The target is an ABM domain-containing protein from Pseudomonadota.

Target sequence: MFLLLAELNAAPSATREVENILKGLVEVARSESGNLAYAVHRQQESATAFVLYELYRDRAACNEHLASTPVQQALKRFEHLLAAPPRIVFCDTVAAAGVG

Starting nanobody (numbered sequentially along the chain): QVQLVESGGGLVQAGDSLRLACAASGIRFSTYSMGWFRQAPGKEREYIARISWDGGSTYYADSVKGRYTISRDNAKNTAYLQMNSLKPEDTANYYCAADPFEVDEDDEDLYRYWGQGTQVTVSS

The predicted pose of the binder on its target:
Amino acid sequence: MFLLLAELNAAPSATREVENILKGLVEVARSESGNLAYAVHRQQESATAFVLYELYRDRAACNEHLASTPVQQALKRFEHLLAAPPRIVFCDTVAAAGVG
Amino acid sequence: QVQLVESGGGLVQAGDSLRLACAASGIRFSTYSMGWFRQAPGKEREYIARISWDGGSTYYADSVKGRYTISRDNAKNTAYLQMNSLKPEDTANYYCAADPFEVDEDDEDLYRYWGQGTQVTVSS
Repeated sequence: MFLLLAELNAAPSATREVENILKGLVEVARSESGNLAYAVHRQQESATAFVLYELYRDRAACNEHLASTPVQQALKRFEHLLAAPPRIVFCDTVAAAGVG
Repeated sequence: QVQLVESGGGLVQAGDSLRLACAASGIRFSTYSMGWFRQAPGKEREYIARISWDGGSTYYADSVKGRYTISRDNAKNTAYLQMNSLKPEDTANYYCAADPFEVDEDDEDLYRYWGQGTQVTVSS
């Protein structure tokens, strides 16, 4: 499996709007056959930071998601809502339980 | 609507320098990382340089390290590639590209917007 781990940091006035956009992307992921899990988290130590856990069958499925219209539209909106661009780490799964 | 336009290519002699520019429109340039790629005839496209959105980090391929310098001017929405000590092997079509993410790895699949390229030809 292939993990995309993302950190997004909203501008202080934009936190609710960023959260709403991310909730919309969760709904998009429900229809993506290559997505195995999609979770949006608030960091406990920051009022403006989100952590996204996105699990895919493989890198190709992750790339299809990133190139999709809903994600591209979200990224355009994020240009003015985030304090910095989304920070992303890609990982290969070594072992897992409760996913898939 | 989103446009990346490369300029500054041309025909030069070995040992010469060139400065390529990449003018961006239709994006908020200061939130994008910028990359330079090149493709010689009959070869695969090569990822040669990257500069982060804030200019805080850079990457260079071994083939150009020490000879090329990537930079950016966020006020002008422009990225630059200074190419020194050019060799005939540097002959290629040069492309700039824009990536909406902050990542630590070289992955051309992350670049969403691409220029049409500018030709650099280095004669011996």

All structures and outcomes here are computed predictions, not laboratory measurements.

What does G26S/R28S/E102D/L110G do to the starting nanobody, the initial template?

Result: Predicted affinity falls sharply, and the template stays. In the template, binder G26 hydrogen-bonds to target K76, and binder R28 to target E79 and H80. Binder E102 pairs its backbone with target P86 and I88, while binder L110 rests on target F90. The candidate cannot be placed reliably, so the damage cannot be traced to one mutation.

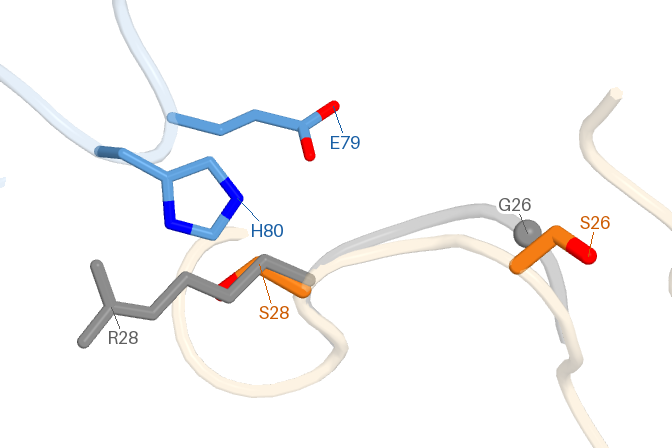
R28S and G26S near target E79 and H80, with the candidate overlaid on the template's pose, old side chains in gray, new ones in orange and target residues in blue. The close-ups each come from a single predicted structure, whose polar contacts are dashed; only those that persist from model to model count as bonds in the text.

How does F101L/R112N, in the CDR3 loop, fare?

Result: The pair is predicted to be harmless but brings no gain and is not kept. Leucine at binder 101 still meets target P86 and I88, though it loses phenylalanine's contact with target L75. Binder N112 hydrogen-bonds to target Q72, where arginine lay against it, and binder D109 loses its hydrogen bond to target N63. A somewhat smaller hydrophobic side chain seems acceptable at 101.

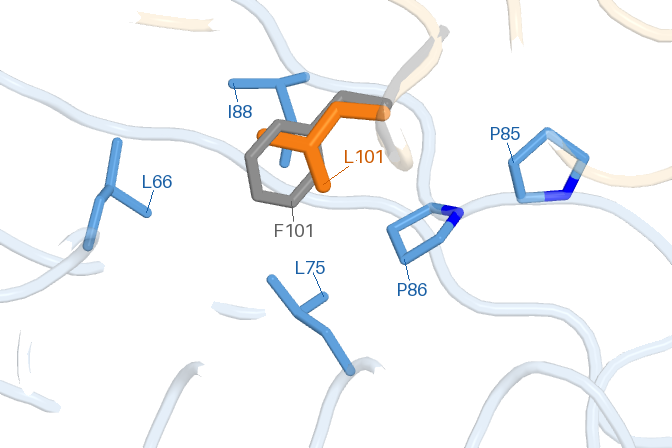
F101L among target L66, L75, P85, P86 and I88.

What comes of Y32W/V103G/Y113F?

Result: This candidate is inferior by the score and is dropped. Binder W32 keeps tyrosine's hydrogen bond to target E79, but G103 only grazes target I88, and F113 loses a faint contact with target K76. Binder P100 settles against target L75, while the salt bridge from binder D104 to target R87 disappears. Glycine may loosen CDR3, although its effect is not isolated.

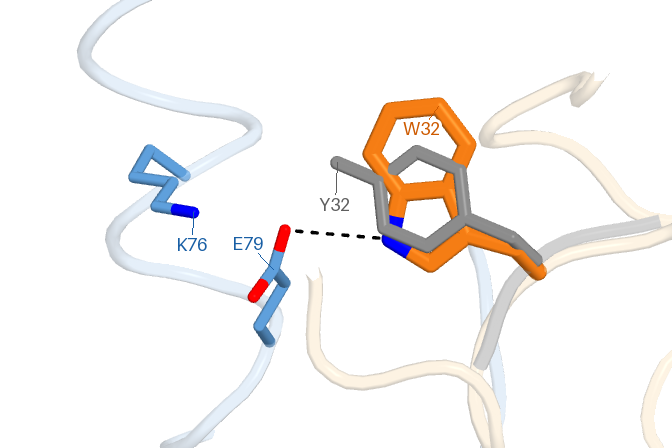
Y32W beside target K76 and E79.

What happens with I27N/P100R?

Result: The mutations are predicted to be very harmful, and neither is kept. Binder I27 lightly brushes target K76 and E79, as binder P100 does target L75, P85 and P86. The candidate has no dependable placement. A long, charged arginine may fit poorly against that nonpolar patch, or either mutation may disturb its loop.

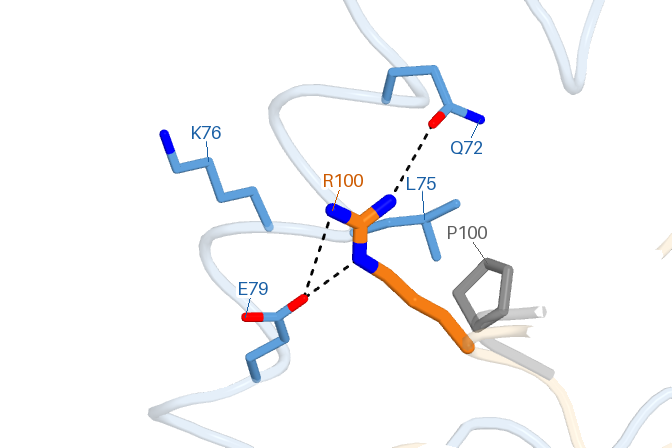
P100R near target Q72, L75, K76 and E79.

How does G26S/F101V/Y113R compare with the template?

Result: It is far inferior by the score, so the template stands. The mutations affect binder G26 and Y113, both near target K76, and binder F101, whose ring covers target L75, P86 and I88. Short, branched valine may be unable to span that surface, but without a trustworthy modelled complex the other mutations remain suspects too.

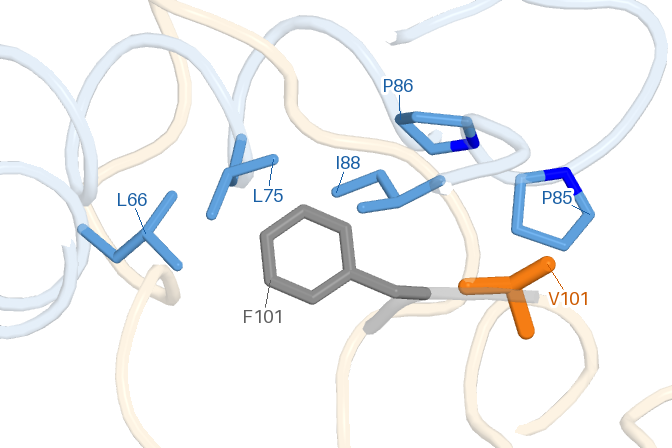
F101V overlaid on the template's pose, with target L66, L75, P85, P86 and I88.

What is the effect of T31W/R112N?

Result: Predicted affinity rises, and this candidate becomes the template. Threonine at binder 31, in CDR1, scarcely reaches target E79 and P85. Tryptophan spreads across target F78, E79, L82, A84, P85 and P86 and hydrogen-bonds to the A84 backbone. Binder N112 bonds to target Q72, while binder G26 lets go of target K76. Since R112N also appears in an earlier neutral pair, the large ring on this mostly nonpolar surface is the likelier source of the gain.

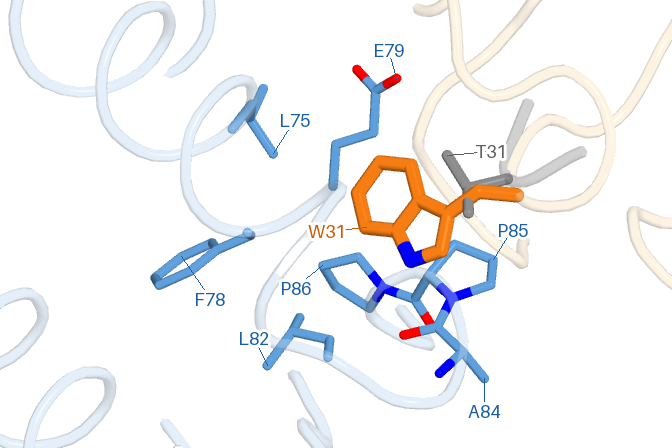
T31W with target L75, F78, E79, L82, A84, P85 and P86.

What does V103A/E105I do to this template?

Result: Predicted affinity holds about level, and the pair is not adopted. Binder A103 sits against target I88, which valine only skims in this template, and binder P100 gains contact with target L75. Isoleucine at binder 105 gives up glutamate's salt bridge to target R59 and most of its contact with target F90. Either that bridge is dispensable or the new contacts offset its loss.

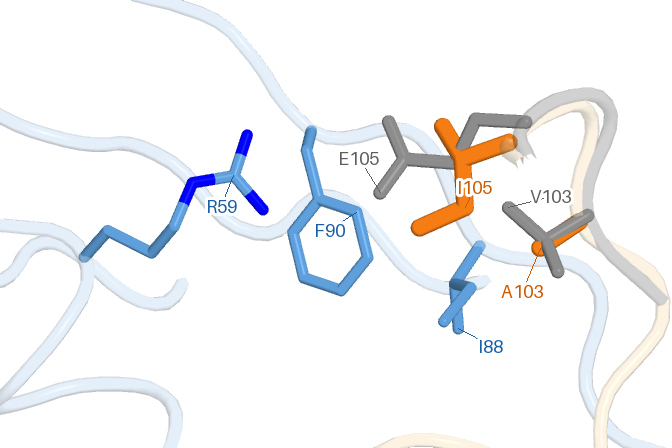
E105I and V103A near target R59, I88 and F90.

And what about F101G/E105S?

Result: Predicted affinity drops steeply, leaving the template in place. Glycine removes the binder ring that lies on target L75, P86 and I88, and serine removes the charge facing target R59. No reliable complex emerges. Because the previous candidate tolerates losing that charge, the missing phenylalanine is the more probable cause.

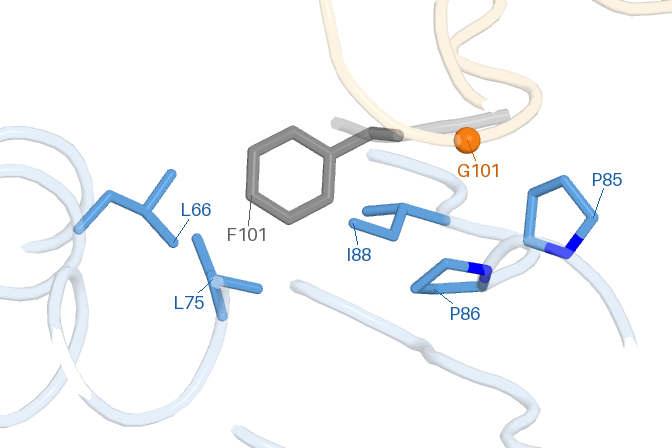
F101G with target L66, L75, P85, P86 and I88.

How does W53Y/V103T/D109F turn out?

Result: The set is predicted to be helpful and forms the new template. Binder T103 has valine's shape plus a hydroxyl, and it both nestles against target I88 and hydrogen-bonds to its backbone. Binder F109 lies on target N63, which aspartate hardly reaches in the preceding template. In CDR2, Y53 keeps target P85 but leaves A84. Elsewhere, binder E105 gains a bond to the target F90 backbone and binder L110 meets target I88, while binder R28 loosens on target E79 and binder W31 loses its bond to target A84. A closer fit of CDR3 along the target strand may outweigh those losses, but no single mutation can be credited.

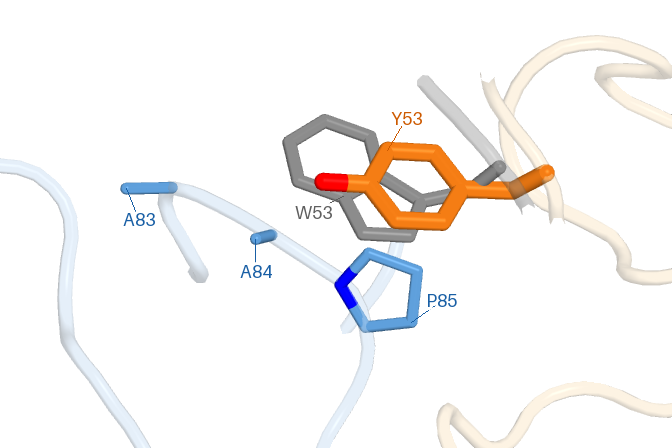
W53Y beside target A83, A84 and P85.

What follows from P100F/L110I?

Result: The candidate is much inferior by the score and is set aside. Binder F100 presses on target L75, F78, E79 and P86, where proline makes only glancing contact. Binder I110 keeps target F90 but loses I88, and binder E105 loses its bond to the target F90 backbone. With further contacts gained at target K76, E79 and L66, the interface does not readily explain the fall. Proline may be needed to shape the loop.

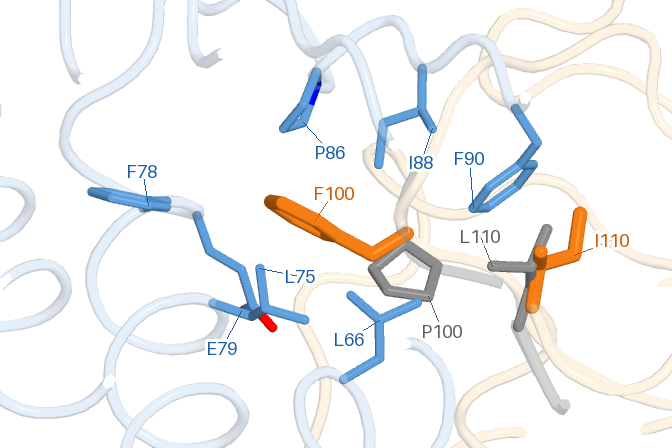
P100F and L110I among target L66, L75, F78, E79, P86, I88 and F90.

Where does R28Y/F109N/N112A lead?

Result: It leads to a large fall in predicted affinity, and the template is retained. Binder Y28 lies against target E79 and H80 and bonds to E79 through its own backbone, replacing arginine's side-chain bond. Binder N109 still meets target N63, but A112 cannot hydrogen-bond to target Q72. Binder W31 gains target P86, and binder E105 loses its bond to target F90. The lost polar contacts or the lost ring at 109 could each contribute.

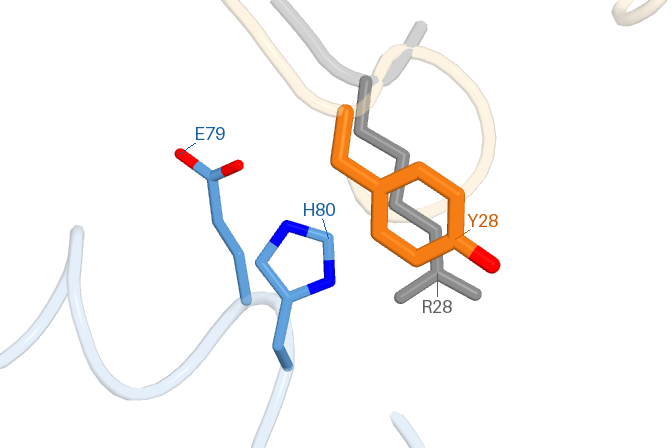
R28Y next to target E79 and H80.

What does Y32W/Y53R/L110R/N112D bring?

Result: Together these are predicted to be severely harmful, and none is carried forward. In the template, the four binder positions meet target E79, P85, the I88 and F90 pair, and Q72, respectively. The candidate's position on the target is uncertain. Directing charged arginines at two nonpolar patches is a plausible reason.

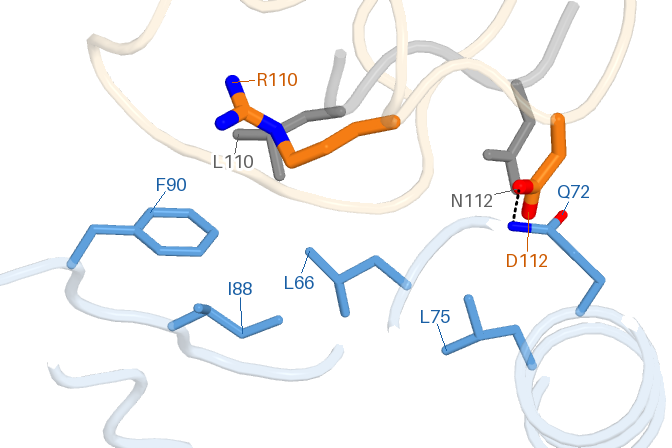
L110R and N112D near target L66, Q72, L75, I88 and F90.

How does the template respond to Y32K/E102Y?

Result: Predicted affinity falls a long way, so the pair is discarded. Binder K32 forms a salt bridge with target E79 in place of tyrosine's hydrogen bond and ring contact. Binder Y102 preserves the backbone pairing with target P86 and I88 and still leans on target R87. These contacts leave the size of the loss unexplained, though the ring at 32 or the negative charge near target R87 may matter.

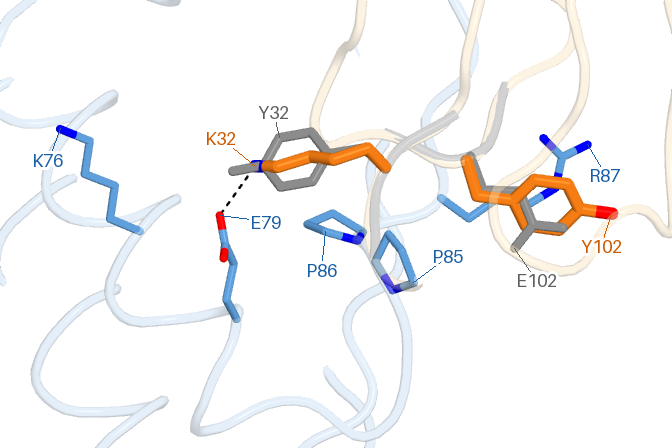
E102Y and Y32K with target K76, E79, P85, P86 and R87.

What is the outcome of R28K/P100L?

Result: By the score it is far inferior, and the template remains. Binder K28 bonds to target E79 through its backbone instead of its side chain. Binder L100 makes fuller contact with target L75 and P86, yet binder E105 loses its bond to target F90 and binder L110 leaves target I88. This echoes the P100F candidate and suggests that replacing proline shifts the rest of CDR3.

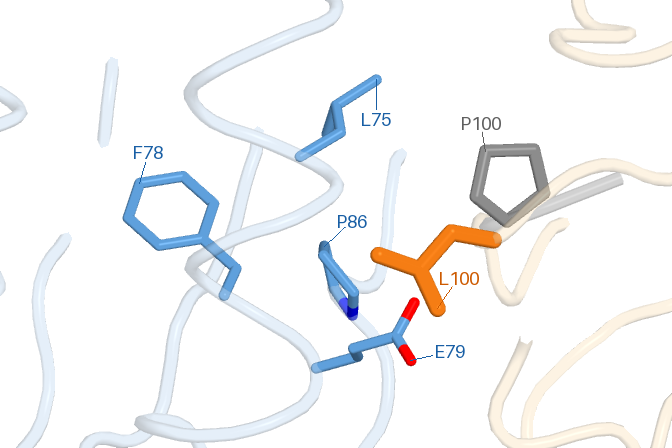
P100L beside target L75, F78, E79 and P86.

What changes with D107N/L110I/Y113R?

Result: Predicted affinity is essentially unchanged, as is the template. Binder N107 loses the salt bridge to target R59, I110 keeps target F90 without I88, and R113 trades a faint contact with target K76 for one with Q72. The bond from binder E105 to target F90 also goes. These losses appear affordable, which points to P100F as the main problem in P100F/L110I.

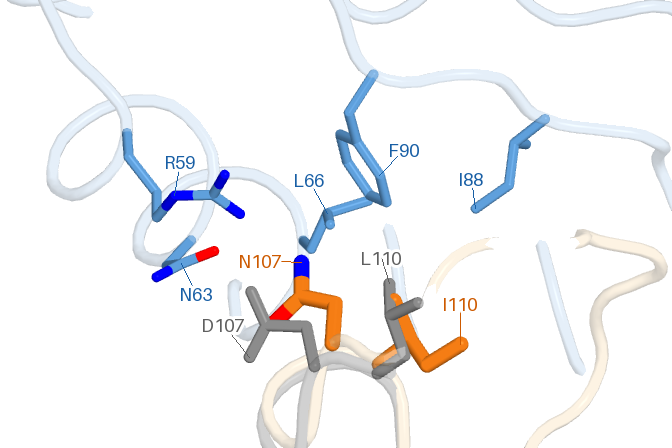
L110I and D107N near target R59, N63, L66, I88 and F90.

How does D99I/E105S/D106N/N112R fare?

Result: The candidate is superior by the score and becomes the template. Binder positions 99 and 106 make no lasting target contact before or after. Binder S105 stays against target F90 without glutamate's hydrogen bond, and the restored R112 lies along target Q72 instead of bonding to it. Binder F101 gains target F90, while binder T103 and L110 ease away from target I88. The contacts do not clearly explain the gain. Removing three acidic side chains and adding a basic one may reduce repulsion within the acid-rich CDR3.

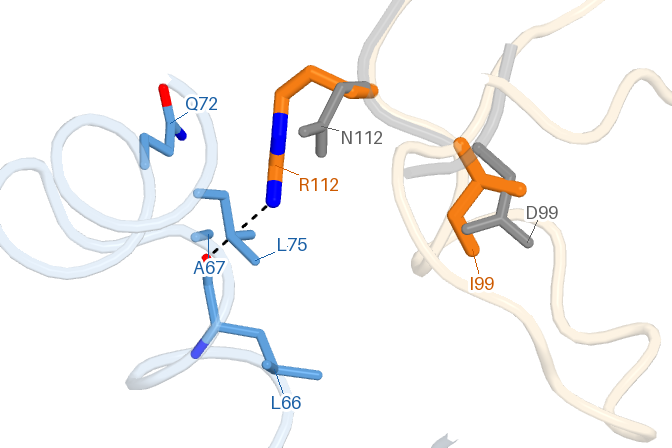
N112R and D99I with target L66, A67, Q72 and L75.

Which design is best overall?

It is this last template, whose predicted affinity is far above the start's and whose interface is modelled with confidence. It carries T31W/W53Y/D99I/V103T/E105S/D106N/D109F, with position 112 back to arginine.

Final sequence: QVQLVESGGGLVQAGDSLRLACAASGIRFSWYSMGWFRQAPGKEREYIARISYDGGSTYYADSVKGRYTISRDNAKNTAYLQMNSLKPEDTANYYCAAIPFETDSNDEFLYRYWGQGTQVTVSS

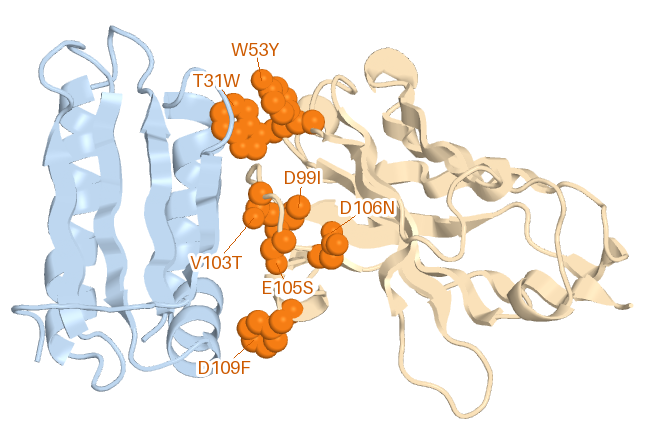
The whole final complex, with the target pale blue, the binder pale orange and side chains that differ from the start as orange spheres.

What does this target want from a binder?

The predictions favor large hydrophobic side chains on the target stretch from L82 to F90. Binder W31 covers the target's L82 to P85 loop, with binder Y53 alongside. Binder F101 lies on target P86, I88 and F90, and leucine appears to be a tolerable substitute. Binder 110 suits leucine or isoleucine against target F90.

They also favor hydrogen bonds to the target's exposed backbone, from binder E102 to target P86 and I88 and from binder T103 to target I88. Around this core, binder R28 and Y32 hold target E79, binder F109 covers target N63 and A67, and arginine or asparagine at binder 112 meets target Q72. Individual salt bridges to target R59 seem optional, and the best design has a less acidic CDR3.

The predictions argue against replacing binder P100 with a larger residue, shrinking 101 to valine or glycine, putting glycine or arginine at 110, or altering R28, Y32 or E102. Each of these mutations comes with others, so the warnings are inferences. Extra contact alone does not ensure higher predicted affinity, perhaps because the loop must also keep its shape.